Target, an LRAT domain-containing protein from Alteromonadaceae: MKYAAAVDGHSANVEHYPGESAVRVEPLDGAIVCCGIYGVFEHTGIWVDNHIVELHGSGLVKAVSPQRFLAQRSGEQIYVLCDKNLQPLIADQTHSRAIARIFNYIEYDPWQNNCHRFTFQCVTGYSNRVSSFYDFNLALSRFFACRLFWQPAQITA

Starting design, a 64-residue minibinder: MTKEEAYEEFKEVVIEILNSKRTTEKKHKKLSDAMSTLIEYGMDPQEVYEELMKDPDFRKAVKQ

Predicted starting complex, target first:
Amino acid sequence: MKYAAAVDGHSANVEHYPGESAVRVEPLDGAIVCCGIYGVFEHTGIWVDNHIVELHGSGLVKAVSPQRFLAQRSGEQIYVLCDKNLQPLIADQTHSRAIARIFNYIEYDPWQNNCHRFTFQCVTGYSNRVSSFYDFNLALSRFFACRLFWQPAQITA
Amino acid sequence: MTKEEAYEEFKEVVIEILNSKRTTEKKHKKLSDAMSTLIEYGMDPQEVYEELMKDPDFRKAVKQ
Repeated sequence: MKYAAAVDGHSANVEHYPGESAVRVEPLDGAIVCCGIYGVFEHTGIWVDNHIVELHGSGLVKAVSPQRFLAQRSGEQIYVLCDKNLQPLIADQTHSRAIARIFNYIEYDPWQNNCHRFTFQCVTGYSNRVSSFYDFNLALSRFFACRLFWQPAQITA
Repeated sequence: MTKEEAYEEFKEVVIEILNSKRTTEKKHKKLSDAMSTLIEYGMDPQEVYEELMKDPDFRKAVKQ
């Protein structure tokens, strides 16, 4: 039987997980970024004007520098979500949604209101439940209808 | 499944991930499923992981 496995919707279609490629990509405004936490989890956000808009564990939506985004996390590298041509995947209203939410307070909850759900909502405008990096990749690969490539970020001082 | 079994399953998946040289979709899915089970029992996966990091047996298991 030659039916495509991708029709099952179980594949996140991630070709490069964070750390699997050495090719650096400039994030650009509206790009989707992540870093590692403890070597086990990931934290995600939206790149805007050399800052990253994120939902912090305190519940506050912040715009932080790349250095601050990495602070007190185990990752030393920021990754940018790209397509197969290593171009950042940027939806039209992502950065405007991210900016509009800076300093909003969203009670943080690992199931209901976490960093991945916040980031997904900025990108897509949808409030789907996204409670893990796996769910995040699955939802975004479906949204962009392409395979996902997490590339190390080229950050210019 | 009990709360204790959910905790042990999460611990086993995390050990597998930390001892692995390569991340795979299957490992990320296992982690996602284990996290969901913890959350159903009212446990926060990051808090559980932080507690595991204090456990000498856990630290020994992930140093290999």

The site is rich in aromatic side chains. The binder's first and third helices gather around target Tyr38, Val40 and Phe41, while its second helix also reaches target Tyr17, Trp111, Phe133 and Tyr134.

All structures and outcomes here are computed predictions, untested by experiment. Each trial edits the baseline, the best design so far. Residues belong to the binder unless marked as the target's.

## Trial 1

Q: I need a binder at least as good as the baseline. Does p.Glu25Ile with p.Tyr49Trp and p.Glu50Gln qualify?

A: No, it is predicted to fall short. In the baseline, Glu25 hydrogen-bonds to target Ser11, and Tyr49 and Glu50 to target Tyr38. Disturbing these bonds may matter, but the variant cannot be placed reliably.

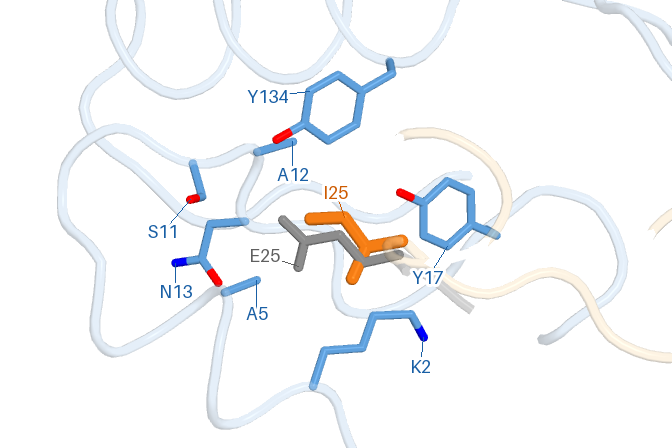
p.Glu25Ile, old side chain gray and new orange, with target Ser11 and Tyr134 in blue. These views use one predicted model apiece and draw its polar contacts as dashes; the text counts only contacts that most of the models share.

## Trial 2

Q: My colleague thinks p.Phe10Tyr, p.Leu18Tyr and p.Glu25Pro together weaken binding. Is that so?

A: Yes, predicted binding is far weaker, with no dependable binding position. Phe10 and Leu18 originally cover target Phe41 and Val40. Hydroxyls may suit that greasy patch poorly, and proline cannot supply Glu25's side-chain hydrogen bonds.

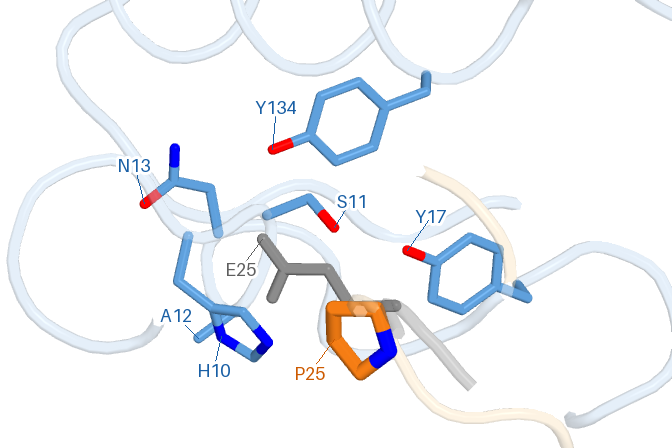
p.Glu25Pro with target Ser11, Ala12 and Tyr134.

## Trial 3

Q: Is p.Lys29Trp likely to harm binding?

A: Yes, harm is predicted. Lys29, in the second helix, lies against target Tyr134. A rigid indole may not fit where the flexible lysine does, though the new contacts are uncertain.

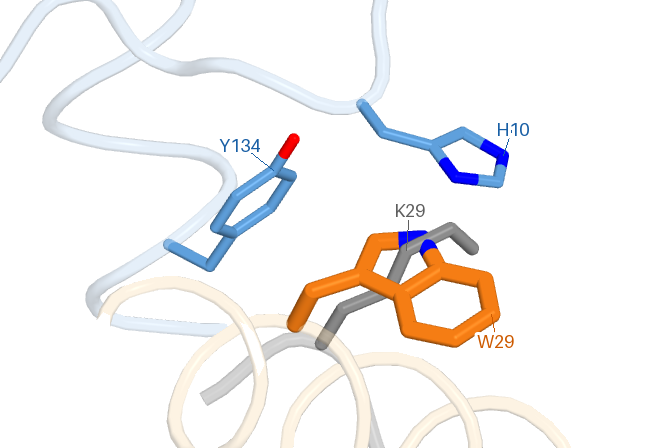
p.Lys29Trp with target His10 and Tyr134.

## Trial 4

Q: Good or bad for binding: p.Leu31Gln?

A: Neither, as modelled, so the baseline stays. Position 31 trades hydrophobic contact with target Val40 for a hydrogen bond to its backbone, apparently an even exchange.

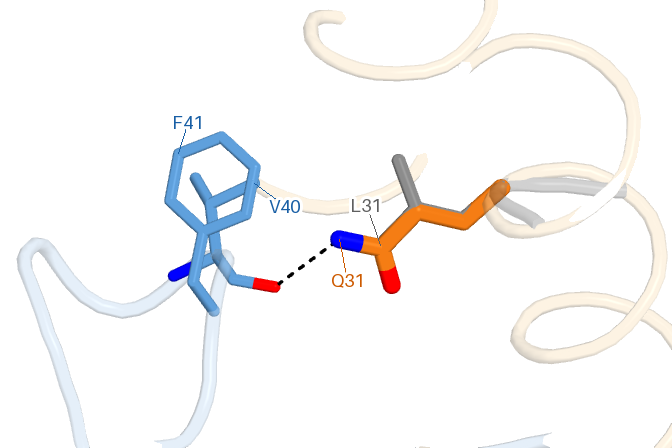
p.Leu31Gln with target Val40 and Phe41.

## Trial 5

Q: Does combining p.Ser32Gln, p.Ser36Ala and p.Glu50Gln at least match the baseline?

A: No, it is predicted to fall far short. Baseline Ser32 hydrogen-bonds to target Ser132, Ser36 touches target Trp111, and Glu50 bonds to target Tyr38. Glutamine may crowd position 32, but no trustworthy placement confirms this.

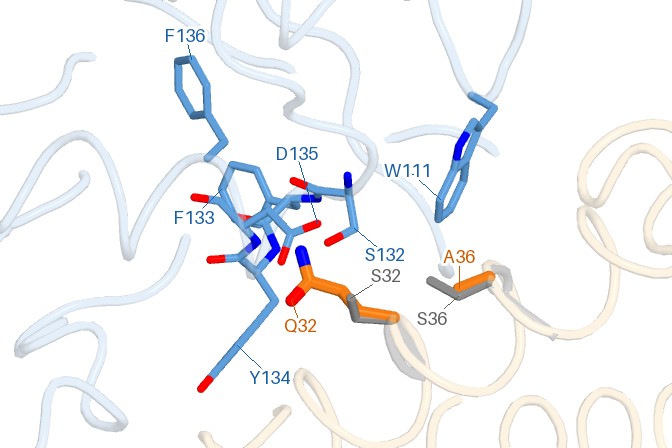
p.Ser32Gln and p.Ser36Ala overlaid on the baseline's pose, with target Trp111 and Ser132.

## Trial 6

Q: Does p.Thr23Lys weaken binding, as my colleague suspects?

A: No, predicted binding is far stronger, and this becomes the baseline. Loop residue Thr23 rests on target Tyr17. The longer, positive lysine instead forms a salt bridge with target Glu42 and hydrogen-bonds to the target's Val40 backbone. That seems to outweigh Ser36 losing contact with target Trp111.

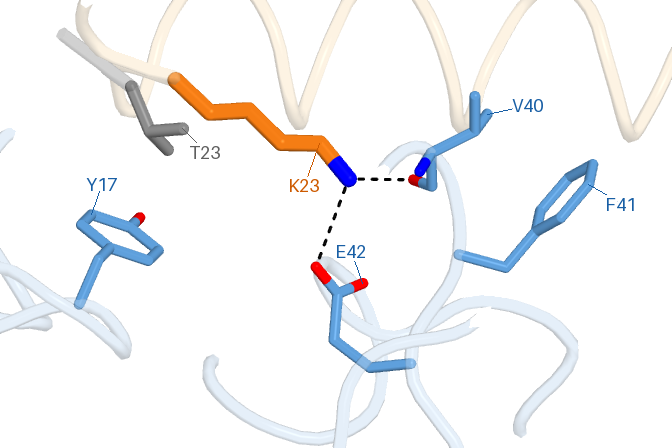
p.Thr23Lys with target Tyr17, Val40 and Glu42.

## Trial 7

Q: Are p.Glu12Lys, p.Lys23Val and p.Ser32Leu together likely to be harmful?

A: Yes, severe harm is predicted, and the binder's placement becomes uncertain. Valine cannot keep Lys23's salt bridge, nor leucine Ser32's hydrogen bond. Glu12 has no lasting target contact, making its edit a less obvious cause.

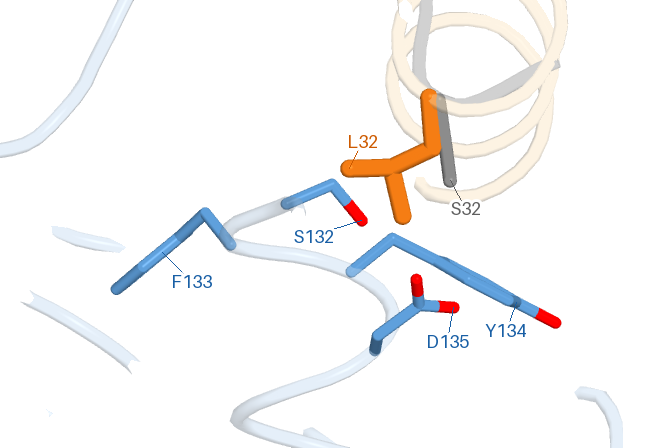
p.Ser32Leu overlaid on the baseline's pose, with target Ser132 and Tyr134.

## Trial 8

Q: Good or bad: p.Ile39Phe with p.Gln46Met and p.Tyr49Phe?

A: Good for predicted binding, and all three carry forward. Phe39 keeps isoleucine's contacts with target Pro110 and Trp111, and Phe49 keeps tyrosine's with target Tyr38, Val40 and Phe41. Met46 additionally reaches target Ile37, while unedited Met53 meets target Tyr38. A more hydrophobic face plausibly suits these patches, though no edit is isolated.

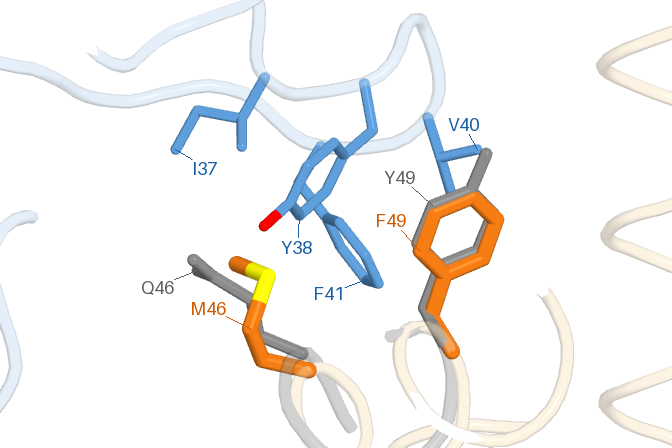
p.Tyr49Phe and p.Gln46Met with target Ile37, Tyr38 and Phe41.

## Trial 9

Q: The baseline is my bar. Do p.Lys23Arg, p.Ser32Phe and p.Glu50Ser together clear it?

A: No, the prediction falls far below it. Arg23 keeps the salt bridge but loses the bond to the target's Val40 backbone. Phe32 gains contact with target Trp111 and Asp135 but gives up the bond to target Ser132, and Ser50 leaves target Tyr38. Extra packing apparently cannot repay these losses.

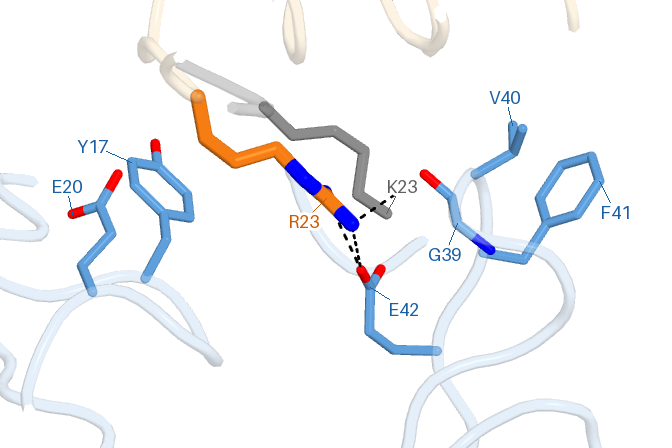
p.Lys23Arg with target Tyr17, Val40 and Glu42.

## Trial 10

Q: My colleague expects poorer binding from p.Ile17Glu, p.Leu18Met and p.Asp44Asn together. Do you agree?

A: Yes, computed binding is far poorer. Position 17 loses a faint contact with target Gly39, Met18 retains only target Val40, and Met53 leaves target Tyr38. Asn44 still meets target Pro110. These modest shifts do not explain so large a drop.

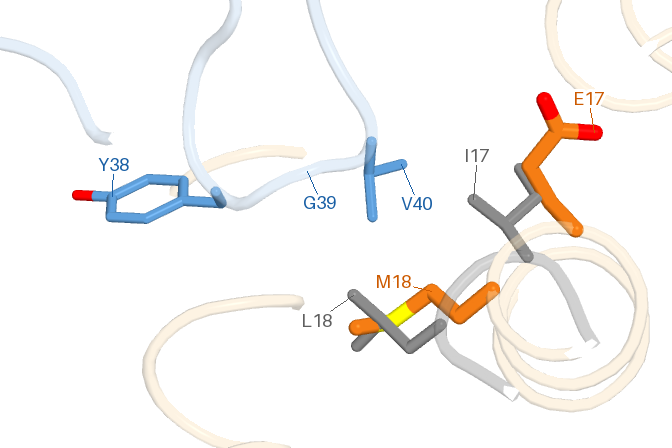
p.Leu18Met and p.Ile17Glu with target Gly39 and Val40.

## Trial 11

Q: Is p.Glu25His likely to hurt?

A: No, it is predicted to be neutral and is not kept. Glu25 now touches only target Tyr17. Histidine hydrogen-bonds to that residue and also reaches target Ser11 and Tyr134, so added contacts need not mean a better design.

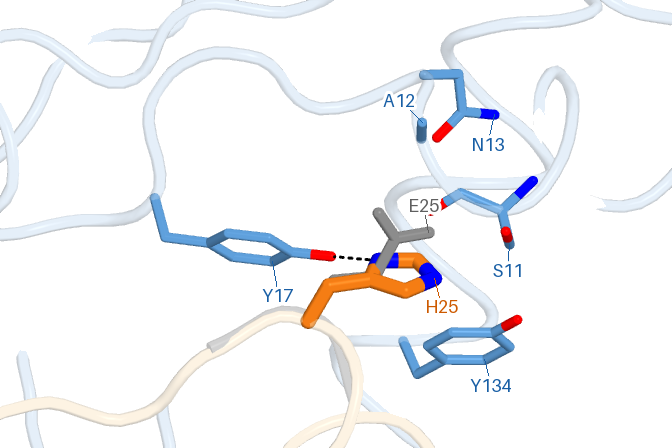
p.Glu25His with target Ser11, Tyr17 and Tyr134.

## Trial 12

Q: Good or bad: p.Ile17Thr with p.Lys23Met and p.His28Trp?

A: Very bad for modelled binding. Thr17 still grazes target Gly39, and Trp28 keeps histidine's aromatic neighbours. Uncharged Met23 loses lysine's bonds to target Val40 and Glu42, a plausible cause, though Phe10 also slips off target Phe41.

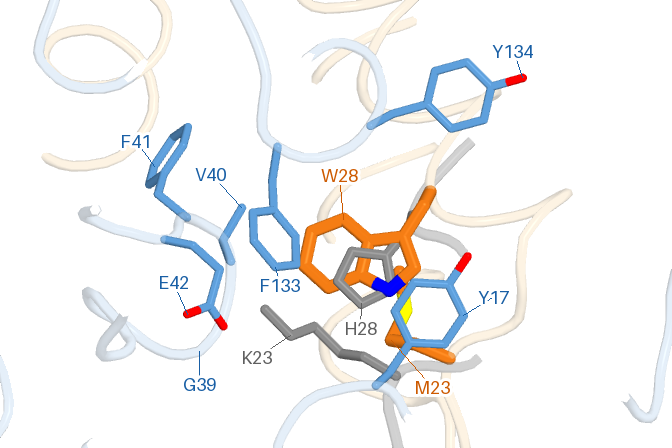
p.His28Trp and p.Lys23Met with target Tyr17, Glu42 and Phe133.

## Trial 13

Q: Is a variant with p.Glu25His, p.Leu31Gln and p.Glu50Leu at least as good as the baseline?

A: Yes, it is predicted to surpass it, and all three edits are kept. His25 repeats its trial 11 contacts, adding target His10 and a backbone-to-backbone hydrogen bond with target Gly9. Gln31 bonds to the target's Val40 backbone. Leu50 lies on target Tyr38 without glutamate's hydrogen bond, while Met53 loses that contact. Since the first two edits are neutral alone in earlier trials, the gain may come from Leu50 or the combination.

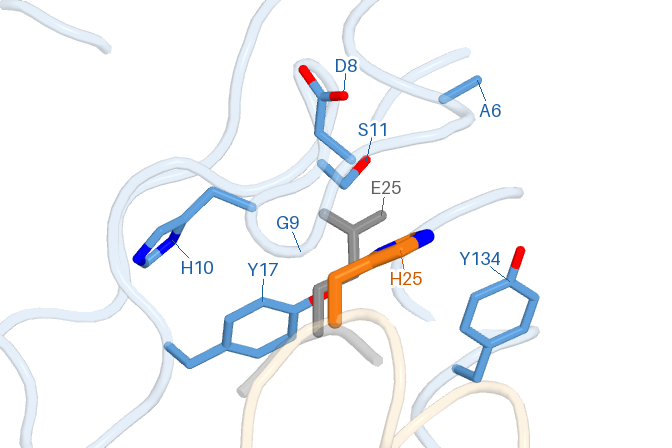
p.Glu25His with target Gly9, His10 and Tyr17.

## Trial 14

Q: Is my colleague right that p.Gln31Glu, p.Ser36Ala and p.Phe39Arg together weaken binding?

A: No, predicted binding is comparable, and the baseline stays. Glu31 loses its backbone hydrogen bond and brings negative charge near target Glu42, while Ala36 no longer brushes target Trp111. Arg39 leaves target Pro110 but hydrogen-bonds with target Trp111 and Ser131, so gains may offset losses.

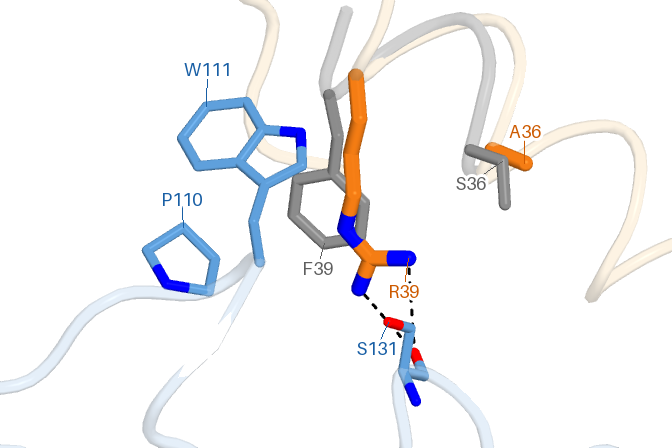
p.Phe39Arg and p.Ser36Ala with target Pro110, Trp111 and Ser131.

## Trial 15

Q: Is combining p.Lys29Arg, p.Gln31Asn and p.Asp44Glu likely to be harmful?

A: Yes, weaker binding is expected. Each conservative replacement keeps its old partner, and Arg29 adds target His10. Met46 loses target Ile37, but the contacts offer no clear explanation.

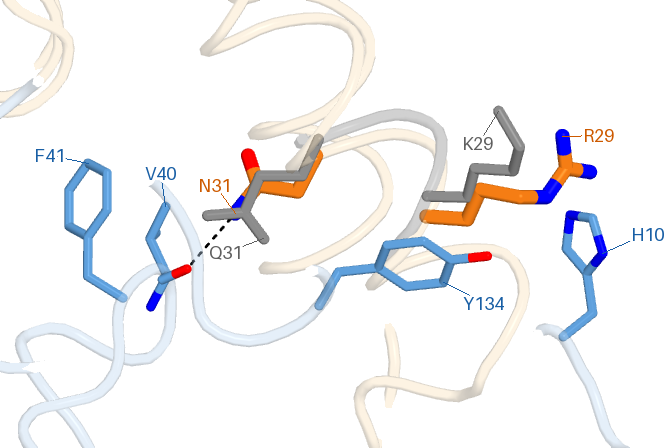
p.Lys29Arg and p.Gln31Asn with target His10, Val40 and Tyr134.

## Trial 16

Q: Good or bad for binding: p.Lys21Pro?

A: Neither, by prediction, and it is not adopted. This loop position makes no persistent target contact with either side chain, which may explain its tolerance.

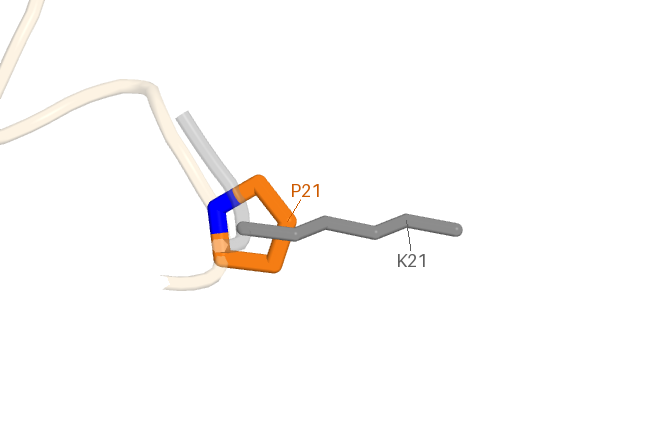
p.Lys21Pro, with no target residue near enough to show.

## Trial 17

Q: Does p.Phe10Tyr with p.Phe39Tyr and p.Leu50Gly meet the baseline's standard?

A: No, modelled binding falls short. Tyr39 adds a hydrogen bond to the target's Pro110 backbone, but Gly50 has no side chain to cover target Tyr38. Tyr10 only skims target Phe41, which also loses binder Met35 and Pro45. Thinner hydrophobic coverage is a likely cost.

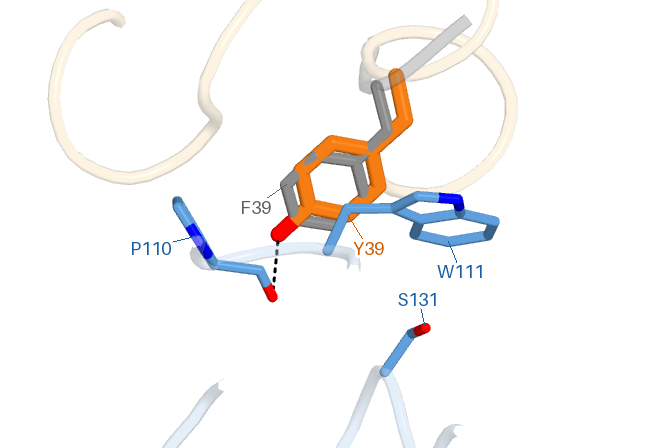
p.Phe39Tyr with target Pro110 and Trp111.

## Trial 18

Q: My colleague thinks p.His25Gln, p.Gln31Leu and p.Phe39Ile together reduce binding. Your opinion?

A: The prediction agrees. Gln25 exchanges hydrogen bonds with target Gly9 and Tyr17 for bonding to the target's Asn13 backbone. Leu31 returns to nonpolar contact with target Val40, Ile39 keeps phenylalanine's partners, and Asp44 leaves target Pro110. Any of these changes may contribute.

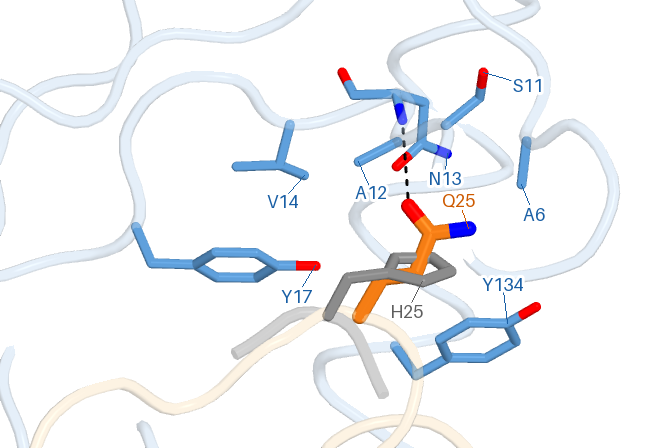
p.His25Gln with target Asn13, Tyr17 and Tyr134.

## Trial 19

Q: Are p.Lys23Arg, p.Lys29Arg and p.Phe49Met together likely to hurt?

A: Yes, a large loss is predicted. All three retain their old contacts, including position 23's salt bridge, so contacts alone do not explain it. Broader arginine tips or the missing ring at 49 may worsen the fit.

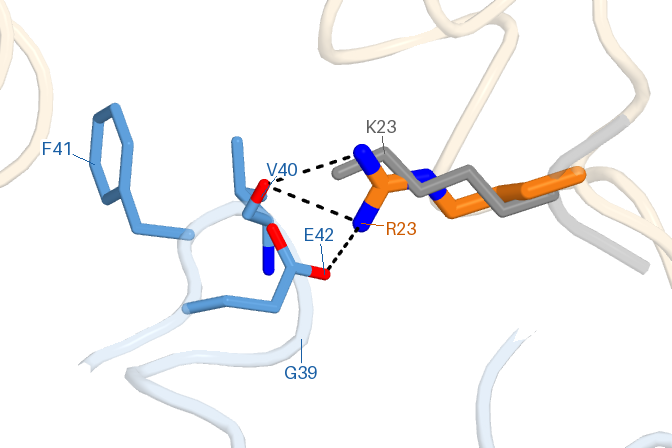
p.Lys23Arg with target Val40 and Glu42.

## The resulting design

The best design comes from trial 13 and is predicted to bind far better than the start. It carries p.Thr23Lys, p.Glu25His, p.Leu31Gln, p.Ile39Phe, p.Gln46Met, p.Tyr49Phe and p.Glu50Leu.

Final sequence: MTKEEAYEEFKEVVIEILNSKRKTHKKHKKQSDAMSTLFEYGMDPMEVFLELMKDPDFRKAVKQ

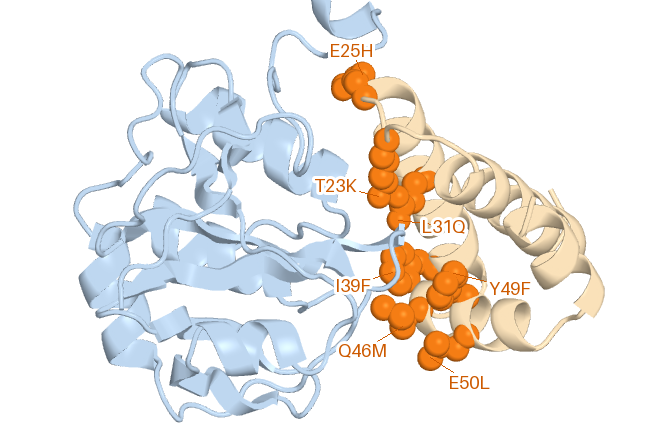
The final complex, target pale blue and binder pale orange, with changed side chains as orange spheres.

The predictions most clearly favor lysine at 23, reaching target Glu42 and the target's Val40 backbone. It is the only edit shown to help alone. They also favor a hydrophobic face over the target's Ile37 to Phe41 stretch, built from Phe10, Val14, Leu18, Met35, Pro45, Met46, Phe49 and Leu50.

Along the second helix, the favored design sets His25 and His28 against target Tyr17 and Tyr134, with Lys29 alongside and a small Ser32 hydrogen-bonding to target Ser132. Phe39 covers target Pro110 and Trp111, while position 31 accepts leucine or glutamine.

The predictions disfavor tryptophan at 29. On the less direct evidence of combined edits, they also argue against replacing Lys23, even with arginine, enlarging Ser32, putting tyrosine at 10 or arginine at 29, and shrinking position 50 until it no longer reaches target Tyr38.